# Editing a minibinder against a DUF3617 family protein

The target was a DUF3617 family protein from Pseudomonadota: MNRNRIHNMLAFCILAMTTQTGIAASNSIPEVSQVRGLLLSAIESKSGTADAWLVGPMAQKLRAETQAPDGTKVRATVSTVAEIRPGCKRLRLILAMPSHKMLTRNGTHEAFQMAYELNLCRDGQPPQVSSVGLEKTP

The starting design was a minibinder of 77 residues: MSKEEIVKLALKYLRGLGLPIEPGIKMEFNPPNGNLKVEIIEIIDEDRVLAKVIDSDGNEEYFTIKEKDTEPDFDNL

A model of the two together, with the target as the first chain:
């Protein structure tokens, strides 16, 4: 019995455990029915961006107003234009229907897009104290 | 669609998204090259909002929009 017992010792339990199989799924484009959470995600994000499919009544209304076919997908994307203060950013929100072409003023058909640029603070407070006054008259 | 109707639509969707109408909000409407730019200039009173529209040629127009014309209308569908 002078055989080396080392060949029989398979006691190593080193598993190359990749429990992160869901990483690709976590990067899929989510669906949202309201964009406020998406905007807040962009404030929280290190990239300053957020992306989703817009679903529900707002998407239906947008399709109806632009005469888009039922089921036309609406994409909502957010990017940061400027940092105002910690937790407050000026954001750009784009709502797009890449598959829905509309007649432009130049006579061409181009994909629908609508963009908003606004200030938003995570804490619900004003972005700054010295905002533009309302004493002005047009 | 007229420039005024585009402004009303943009404000309807701003409110429908749960966002406030306030000065300094900028909007761009159709197509992706940003042919129309809209800016909320001021809240005139509880019933009226002043907006500026700049077209792709740089022409500026001002519209006074009644607050009631910006109400989201999801029940029309």
């Amino acid at each position: 019995m002078n055989r080396n017992r080392i060949h029989n010792m398979l006691a190593f339990c080193i598993l190359a455990m990749t429990t992160q199989t869901g990483i690709a799924a976590s990067n899929s484009i989510p669906e949202v029915s309201q964009v406020r959470g998406l905007l807040l995600s962009a404030i929280e994000s290190k990239s300053g961006t957020a992306d989703a499919w817009l679903v529900g009544p707002m998407a239906q209304k947008l399709r109806a107003e632009t005469q888009a076919p039922d089921g036309t997908k609406v994409r909502a994307t957010v990017s940061t234009v400027a940092e105002i203060r910690p937790g407050c950013k000026r954001l750009r929100l784009i709502l797009a229907m890449p598959s829905h072409k509309m007649l432009t003023r130049n006579g061409t058909h181009e994909a629908f897009q609508m963009a908003y640029e606004l200030n938003l603070c995570r804490d619900g407070q004003p972005p700054q104290v010295s905002s533009v006054g309302l004493e002005k008259t047009p | 669609m007229s420039k005024e109707e585009i402004v009303k639509l943009a404000l309807k969707y701003l409110r429908g998204l749960g966002l406030p109408i306030e000065p300094g909000i900028k909007m761009e409407f159709n197509p992706p090259n940003g042919n129309l730019k809209v800016e909320i200039i001021e809240i005139i009173d509880e019933d009226r909002v002043l907006a500026k529209v700049i077209d792709s040629d740089g022409n500026e127009e001002y519209f006074t929009i009644k607050e009631k014309d910006t109400e989201p209308d999801f029940d029309n569908l």

Nothing here was measured: both the structures and the effects on binding are computed predictions.

The site combined a strand edge with a hydrophobic patch. The binder's first strand paired with the target, its Lys26, Glu28 and Asn30 forming backbone hydrogen bonds with target Glu117, Ala115 and Gln113. The binder's first helix laid Tyr13, Leu14 and Leu17 across a surface that included target Val35, Met58, Leu62, Met114 and Tyr116. Around the rim, binder loops reached target Lys61 and Arg105.

Each variant carried one edit to the template, meaning the best design up to that point, and was compared with it. Edited residues always belong to the binder.

## Pro23→Ile

Pro23 sat in a loop just before the first strand and had no lasting contact with the target. The isoleucine variant was predicted to bind about as strongly as the template. Isoleucine found no steady partner either, so its branched side chain probably had nothing to add.

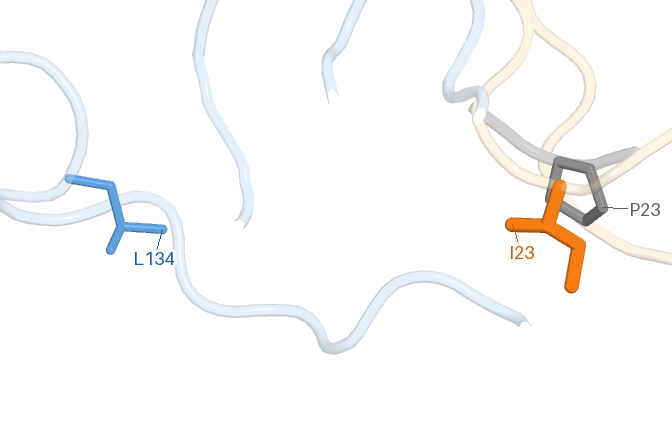
Pro23→Ile, with the old side chain in gray, the new one in orange and target Leu134 in blue. In every panel, a dashed line is a polar contact in that particular model; the text goes by what most predictions agree on, which may be fewer bonds.

## Ile25→Lys

Ile25, in the first strand, rested against target Leu118. Lysine was predicted to disfavor complex formation heavily, and isoleucine stayed. Lys25 still reached Leu118, but binder Gly24 lost its backbone hydrogen bond to target Arg90. A new salt bridge from binder Asp73 to target Lys61 evidently did not compensate. The likely cost was placing a charge, which prefers water, against a hydrophobic side chain.

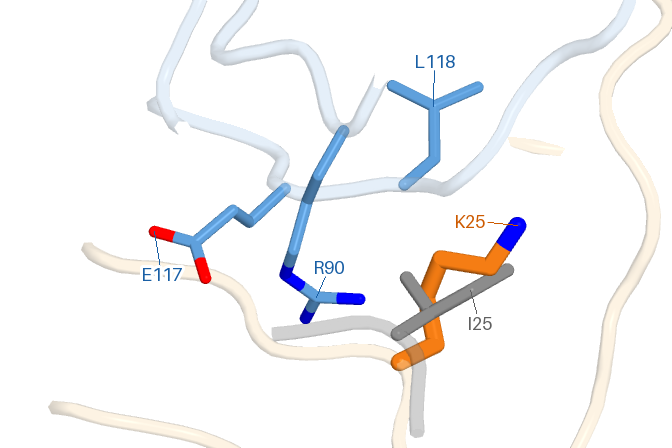
Ile25→Lys, shown with target Arg90, Glu117 and Leu118.

## Asn35→Gln

Asn35 was a loop residue without a stable partner on the target. Swapped into the template, glutamine did not appreciably alter predicted binding. It carries the same amide one carbon farther out, and that extra reach brought no lasting contact.

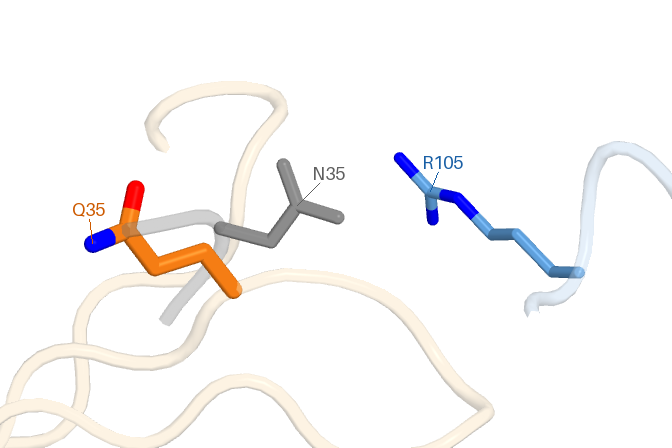
Asn35→Gln, shown with target Arg105.

## Gly24→Lys

Gly24, in the first strand, hydrogen-bonded through its backbone to target Arg90. The lysine variant was expected to bind about as well as the template. The bond survived, as backbone bonds often do when a side chain changes. Binder Lys26 now lay near the similarly charged Arg90, with no evident net penalty.

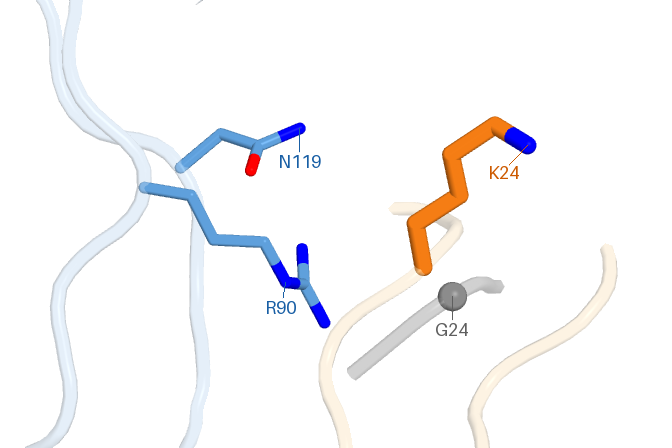
Gly24→Lys, shown with target Arg90 and Asn119.

## Asn30→Val

Asn30, at the end of the first strand, paired its backbone with that of target Gln113. Valine likely left complex formation unaffected in the model. It kept the pairing and added packing against Gln113. Elsewhere, binder Tyr13 lost its packing against target Met58 and Lys61, and binder Asp73 approached the like charge of target Glu65, so gains and losses may have canceled.

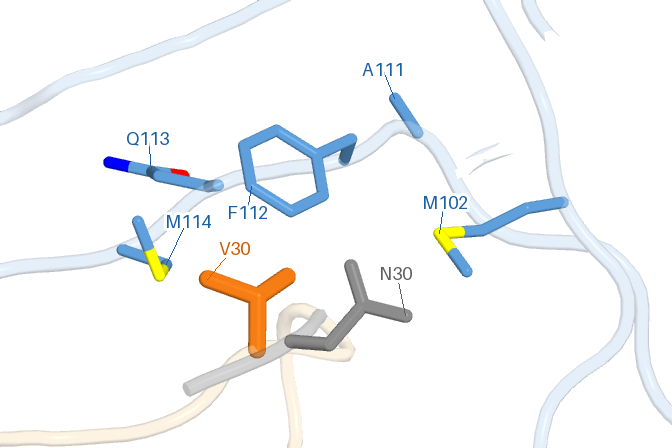
Asn30→Val, shown with target Met102 and Ala111 through Met114.

## Leu14→Lys

Leu14, in the first helix, lay against the ring of target Tyr116. Placed in the template, lysine severely impaired predicted binding and was not kept. The variant could not be positioned reliably on the target, so its contacts are unknown. Plausibly, a charge was incompatible with the hydrophobic packing between helix and target.

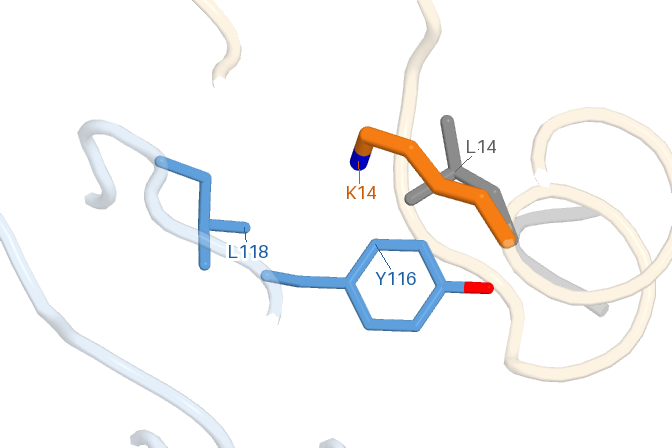
Leu14→Lys, shown with target Tyr116 and Leu118.

## Tyr13→Gln

Tyr13, in the first helix, touched target Met58, Lys61, Leu62, Glu65 and Met114, and hydrogen-bonded to the Leu62 backbone. The glutamine variant was computed to bind about as strongly as the template. Gln13 kept the Met114 contact and formed a hydrogen bond to Glu65, while binder Ala10 lost its bond to target Tyr116. The new polar interaction may have offset the losses. A residue with many contacts is not necessarily irreplaceable.

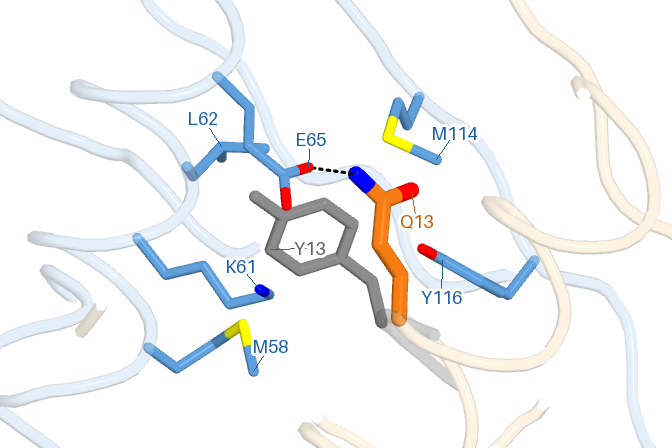
Tyr13→Gln, shown with target Met58, Lys61, Leu62, Glu65, Met114 and Tyr116.

## Asp57→Glu

Asp57 lay in a loop and made no persistent target contact in this template. Glutamate was predicted to leave complex formation essentially unaffected. The longer acid found no steady partner either, and the binder's charge stayed the same.

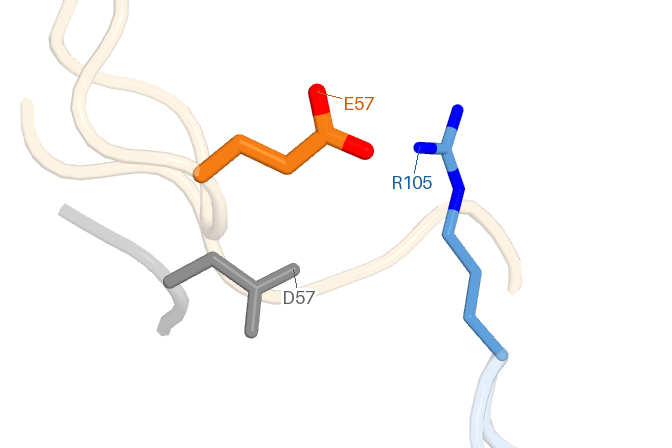
Asp57→Glu, shown with target Arg105.

## Asn30→Trp

This edit put a bulky ring at the strand position where Asn30 paired with target Gln113. In the template, tryptophan did little to alter modelled binding. It only grazed target Phe112 and Gln113, and the backbone bond was no longer seen, suggesting that this end of the pairing contributed little.

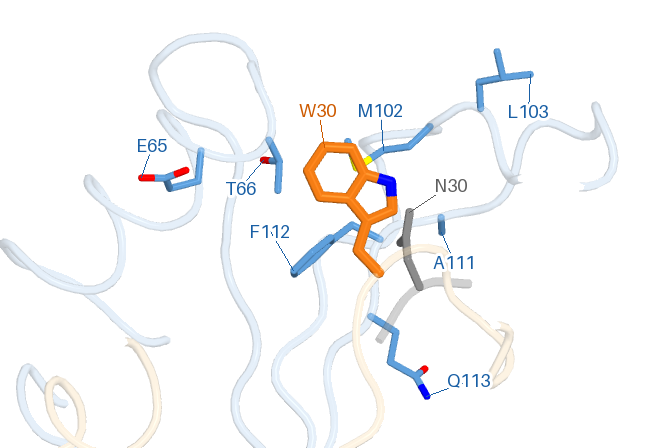
Asn30→Trp, shown with target residues including Met102, Phe112 and Gln113.

## Leu17→Met

Leu17, in the first helix, nestled among target Val35, Met58 and Tyr116. The methionine variant was predicted to bind far more strongly, and it became the template.

Met17 kept those partners and also reached target Leu93. Elsewhere, binder Leu19 gained packing against target Arg36, and binder Asp73 formed a salt bridge with target Lys61. Methionine is hydrophobic like leucine, but longer, unbranched and more flexible, which probably let it fill the recess more deeply.

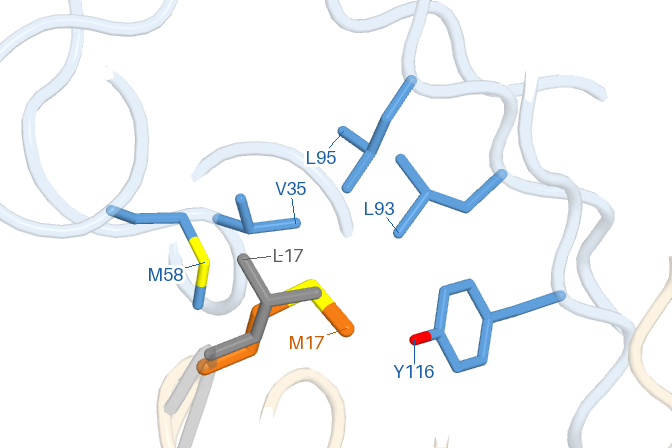
Leu17→Met, shown with target Val35, Met58, Leu93, Leu95 and Tyr116.

## Ala10→Phe

Ala10, in the first helix, hydrogen-bonded through its backbone to target Tyr116. On the Met17 template, phenylalanine was expected to leave complex formation much as it was. The bond persisted and the ring met target Met114, while binder Leu77 lost contact with target Gln60 and Lys61. There was apparently room for bulk here, but no net reward.

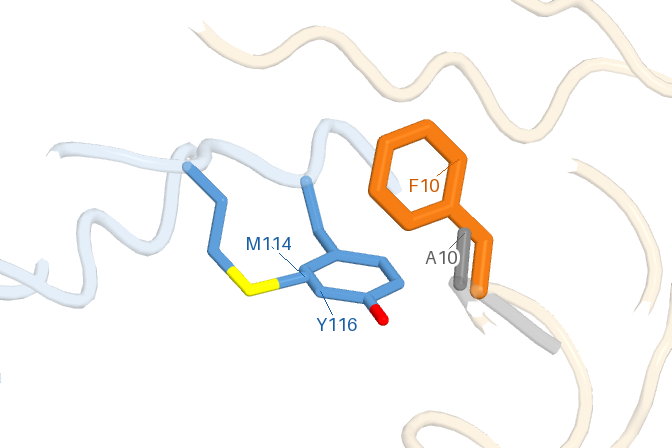
Ala10→Phe, shown with target Met114 and Tyr116.

## Ala10→Gly

This edit removed the methyl group of the same alanine, whose backbone bonded to target Tyr116. Swapped into the template, glycine boosted predicted binding and was carried forward alongside Met17.

Gly10 kept the backbone bond. Binder Ser56 regained a hydrogen bond to target Arg105 seen in the starting design, and binder Leu77 left target Gln60 and Lys61. These contacts do not clearly explain the gain. The helix may have settled differently, but simple relief of crowding is doubtful because phenylalanine was tolerated.

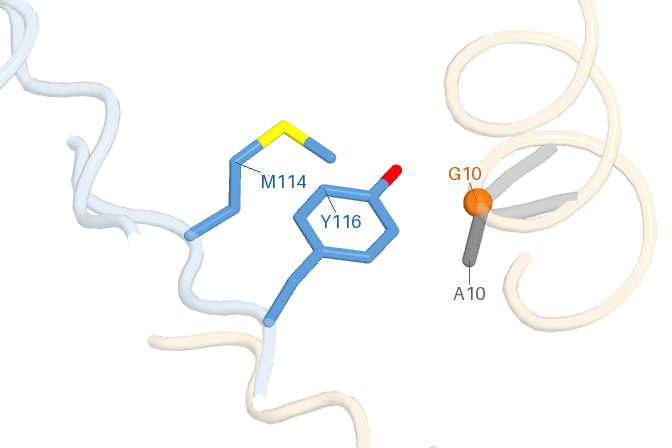
Ala10→Gly, shown with target Met114 and Tyr116.

## Ile25→Arg

In the updated template, the strand residue Ile25 only brushed target Glu117 and Leu118. The arginine variant was predicted to bind far less strongly and was dropped.

Arg25 lay against Leu118, and contacts shifted around it. Binder Met17 lost target Met58, binder Leu19 traded target Leu39 for Leu118, and binder Tyr13 moved its hydrogen bond from the backbone of target Lys61 to that of Met58. Together with the lysine result, this suggests that a long, positive side chain here disturbs the fit along the hydrophobic patch.

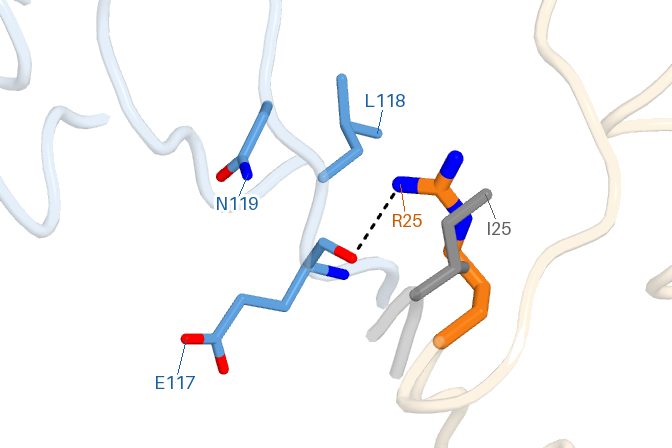
Ile25→Arg, shown with target Glu117, Leu118 and Asn119.

## Leu77→Phe

Leu77, at the binder's C-terminus, leaned on target Gln34 in this template. Phenylalanine had little computed effect on complex formation. Its ring made only glancing contact with target Pro57. The tail had changed partners between designs and was probably too mobile to act as an anchor.

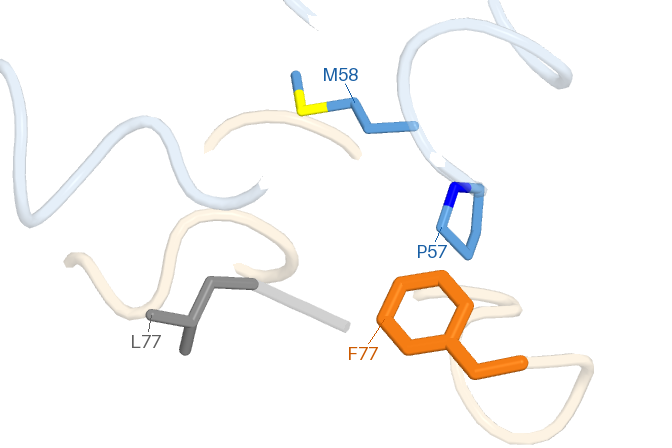
Leu77→Phe, with the old binder laid onto the new pose and target Pro57 and Met58 drawn.

## Asn30→Lys

Asn30 still paired with target Gln113 at the end of the strand. Introducing lysine did not noticeably alter predicted binding. Lys30 kept the backbone bond and added nothing else. With valine and tryptophan also tolerated, side-chain identity seemed to matter little here.

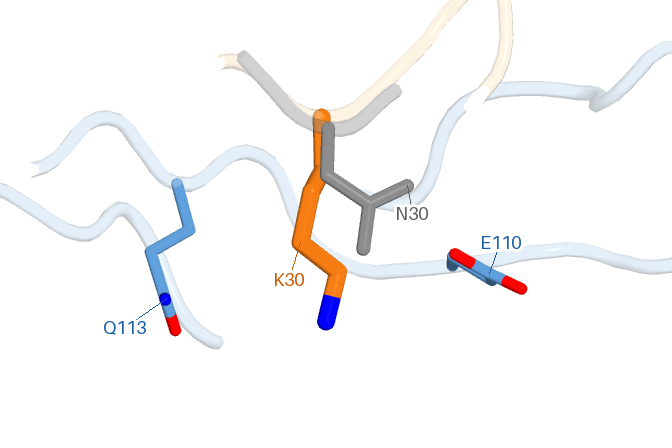
Asn30→Lys, shown with target Glu110 and Gln113.

## Asn33→Trp

Asn33, in the loop after the first strand, lightly touched target Arg105. The tryptophan variant was modelled as binding about as strongly as the template. The ring settled against target Glu65, Thr66 and Phe112. However, binder Ser56 lost its bond to Arg105, and binder Lys26 gave up packing against target Glu117 and neared the positive target Arg90. The new contacts may merely have paid for those changes.

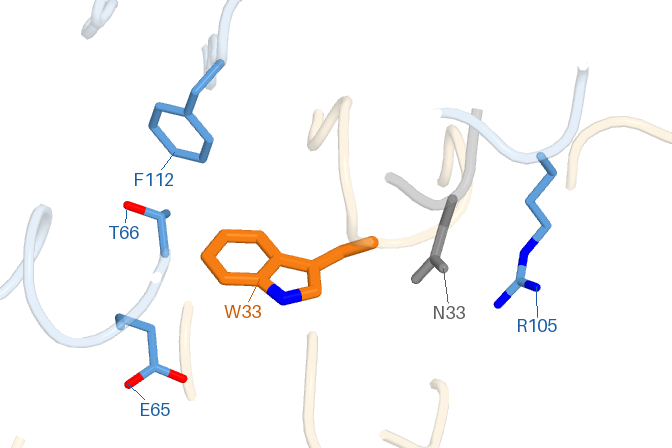
Asn33→Trp, shown with target Glu65, Thr66, Arg105 and Phe112.

## Met27→Ile

Met27, midway along the first strand, pressed against target Tyr116. Isoleucine was predicted to leave complex formation about the same. It kept that contact, suggesting that either hydrophobic side chain could serve. Binder Tyr13 gained contacts with target Glu65 and binder Asn30 bonded to target Glu110, while binder Lys26 lost packing against target Glu117.

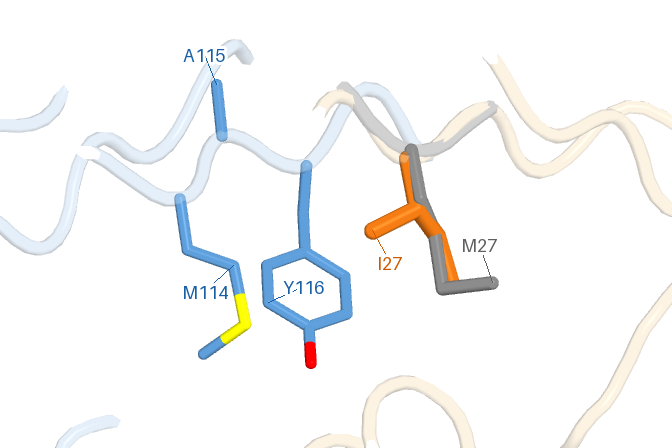
Met27→Ile, shown with target Met114, Ala115 and Tyr116.

## Asp57→Ser

In this template, the loop residue Asp57 formed a salt bridge with target Arg105. Substituting serine hardly altered expected binding. The bridge vanished and nothing replaced it. Salt bridges at a rim often contribute little because water competes for both charges, which may have been the case here.

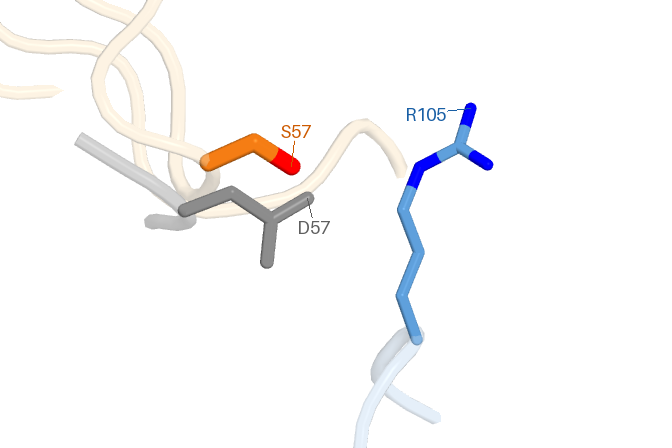
Asp57→Ser, shown with target Arg105.

## Pro31→Ser

Pro31, just past the first strand, sat against target Met102, Thr104 and Glu110. The serine variant was predicted to bind about as well as the template. Ser31 held no lasting contact, but neighboring Asn30 gained hydrogen bonds to the backbones of target Ala111 and Gln113, along with packing against target Phe112. That local adjustment may have covered the loss.

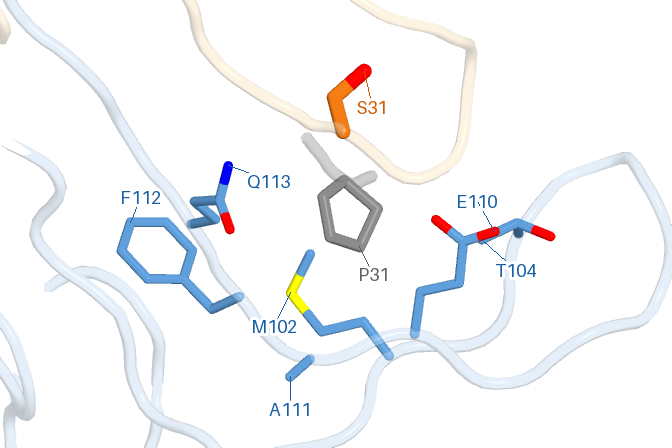
Pro31→Ser, shown with target Met102, Thr104 and Glu110 through Gln113.

## The resulting design

The best design overall combined Leu17→Met and Ala10→Gly: MSKEEIVKLGLKYLRGMGLPIEPGIKMEFNPPNGNLKVEIIEIIDEDRVLAKVIDSDGNEEYFTIKEKDTEPDFDNL

It was predicted to bind far better than the starting design, and its interface was modelled with confidence.

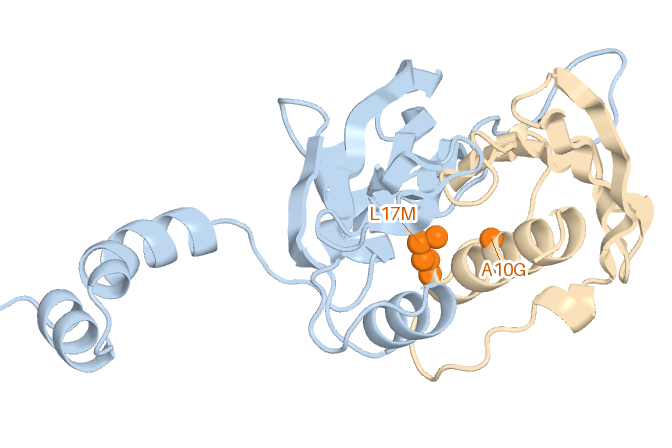
The whole final complex, with the target in pale blue, the binder in pale orange and the edited positions Gly10 and Met17 as orange spheres.

## What this target wants from a binder

The predictions favor a hydrophobic helix face beside a paired strand. On the binder's helix, they favor flexible methionine at position 17, reaching target Val35, Met58, Leu93 and Tyr116, and a hydrophobic residue such as leucine at 14, against Tyr116. Glycine is preferred at 10 for uncertain reasons, while position 13 accepted tyrosine or glutamine.

On the binder's strand, positions 26, 28 and 30 supply backbone pairing, and Glu28 adds a salt bridge to target Arg92. The predictions favor keeping isoleucine at 25 and allow methionine or isoleucine at 27. Binder Phe29 covers target Met114, although it, like Lys26 and Glu28, was never varied.

The clearest thing to avoid is positive charge beside target Tyr116 and Leu118: lysine at binder position 14, and lysine or arginine at 25, sharply weakened predicted binding. Edits at 24, at 30 and in the loops made little difference even when they added contacts, so the predictions favor refining the fit at the hydrophobic center over adding contacts at the rim.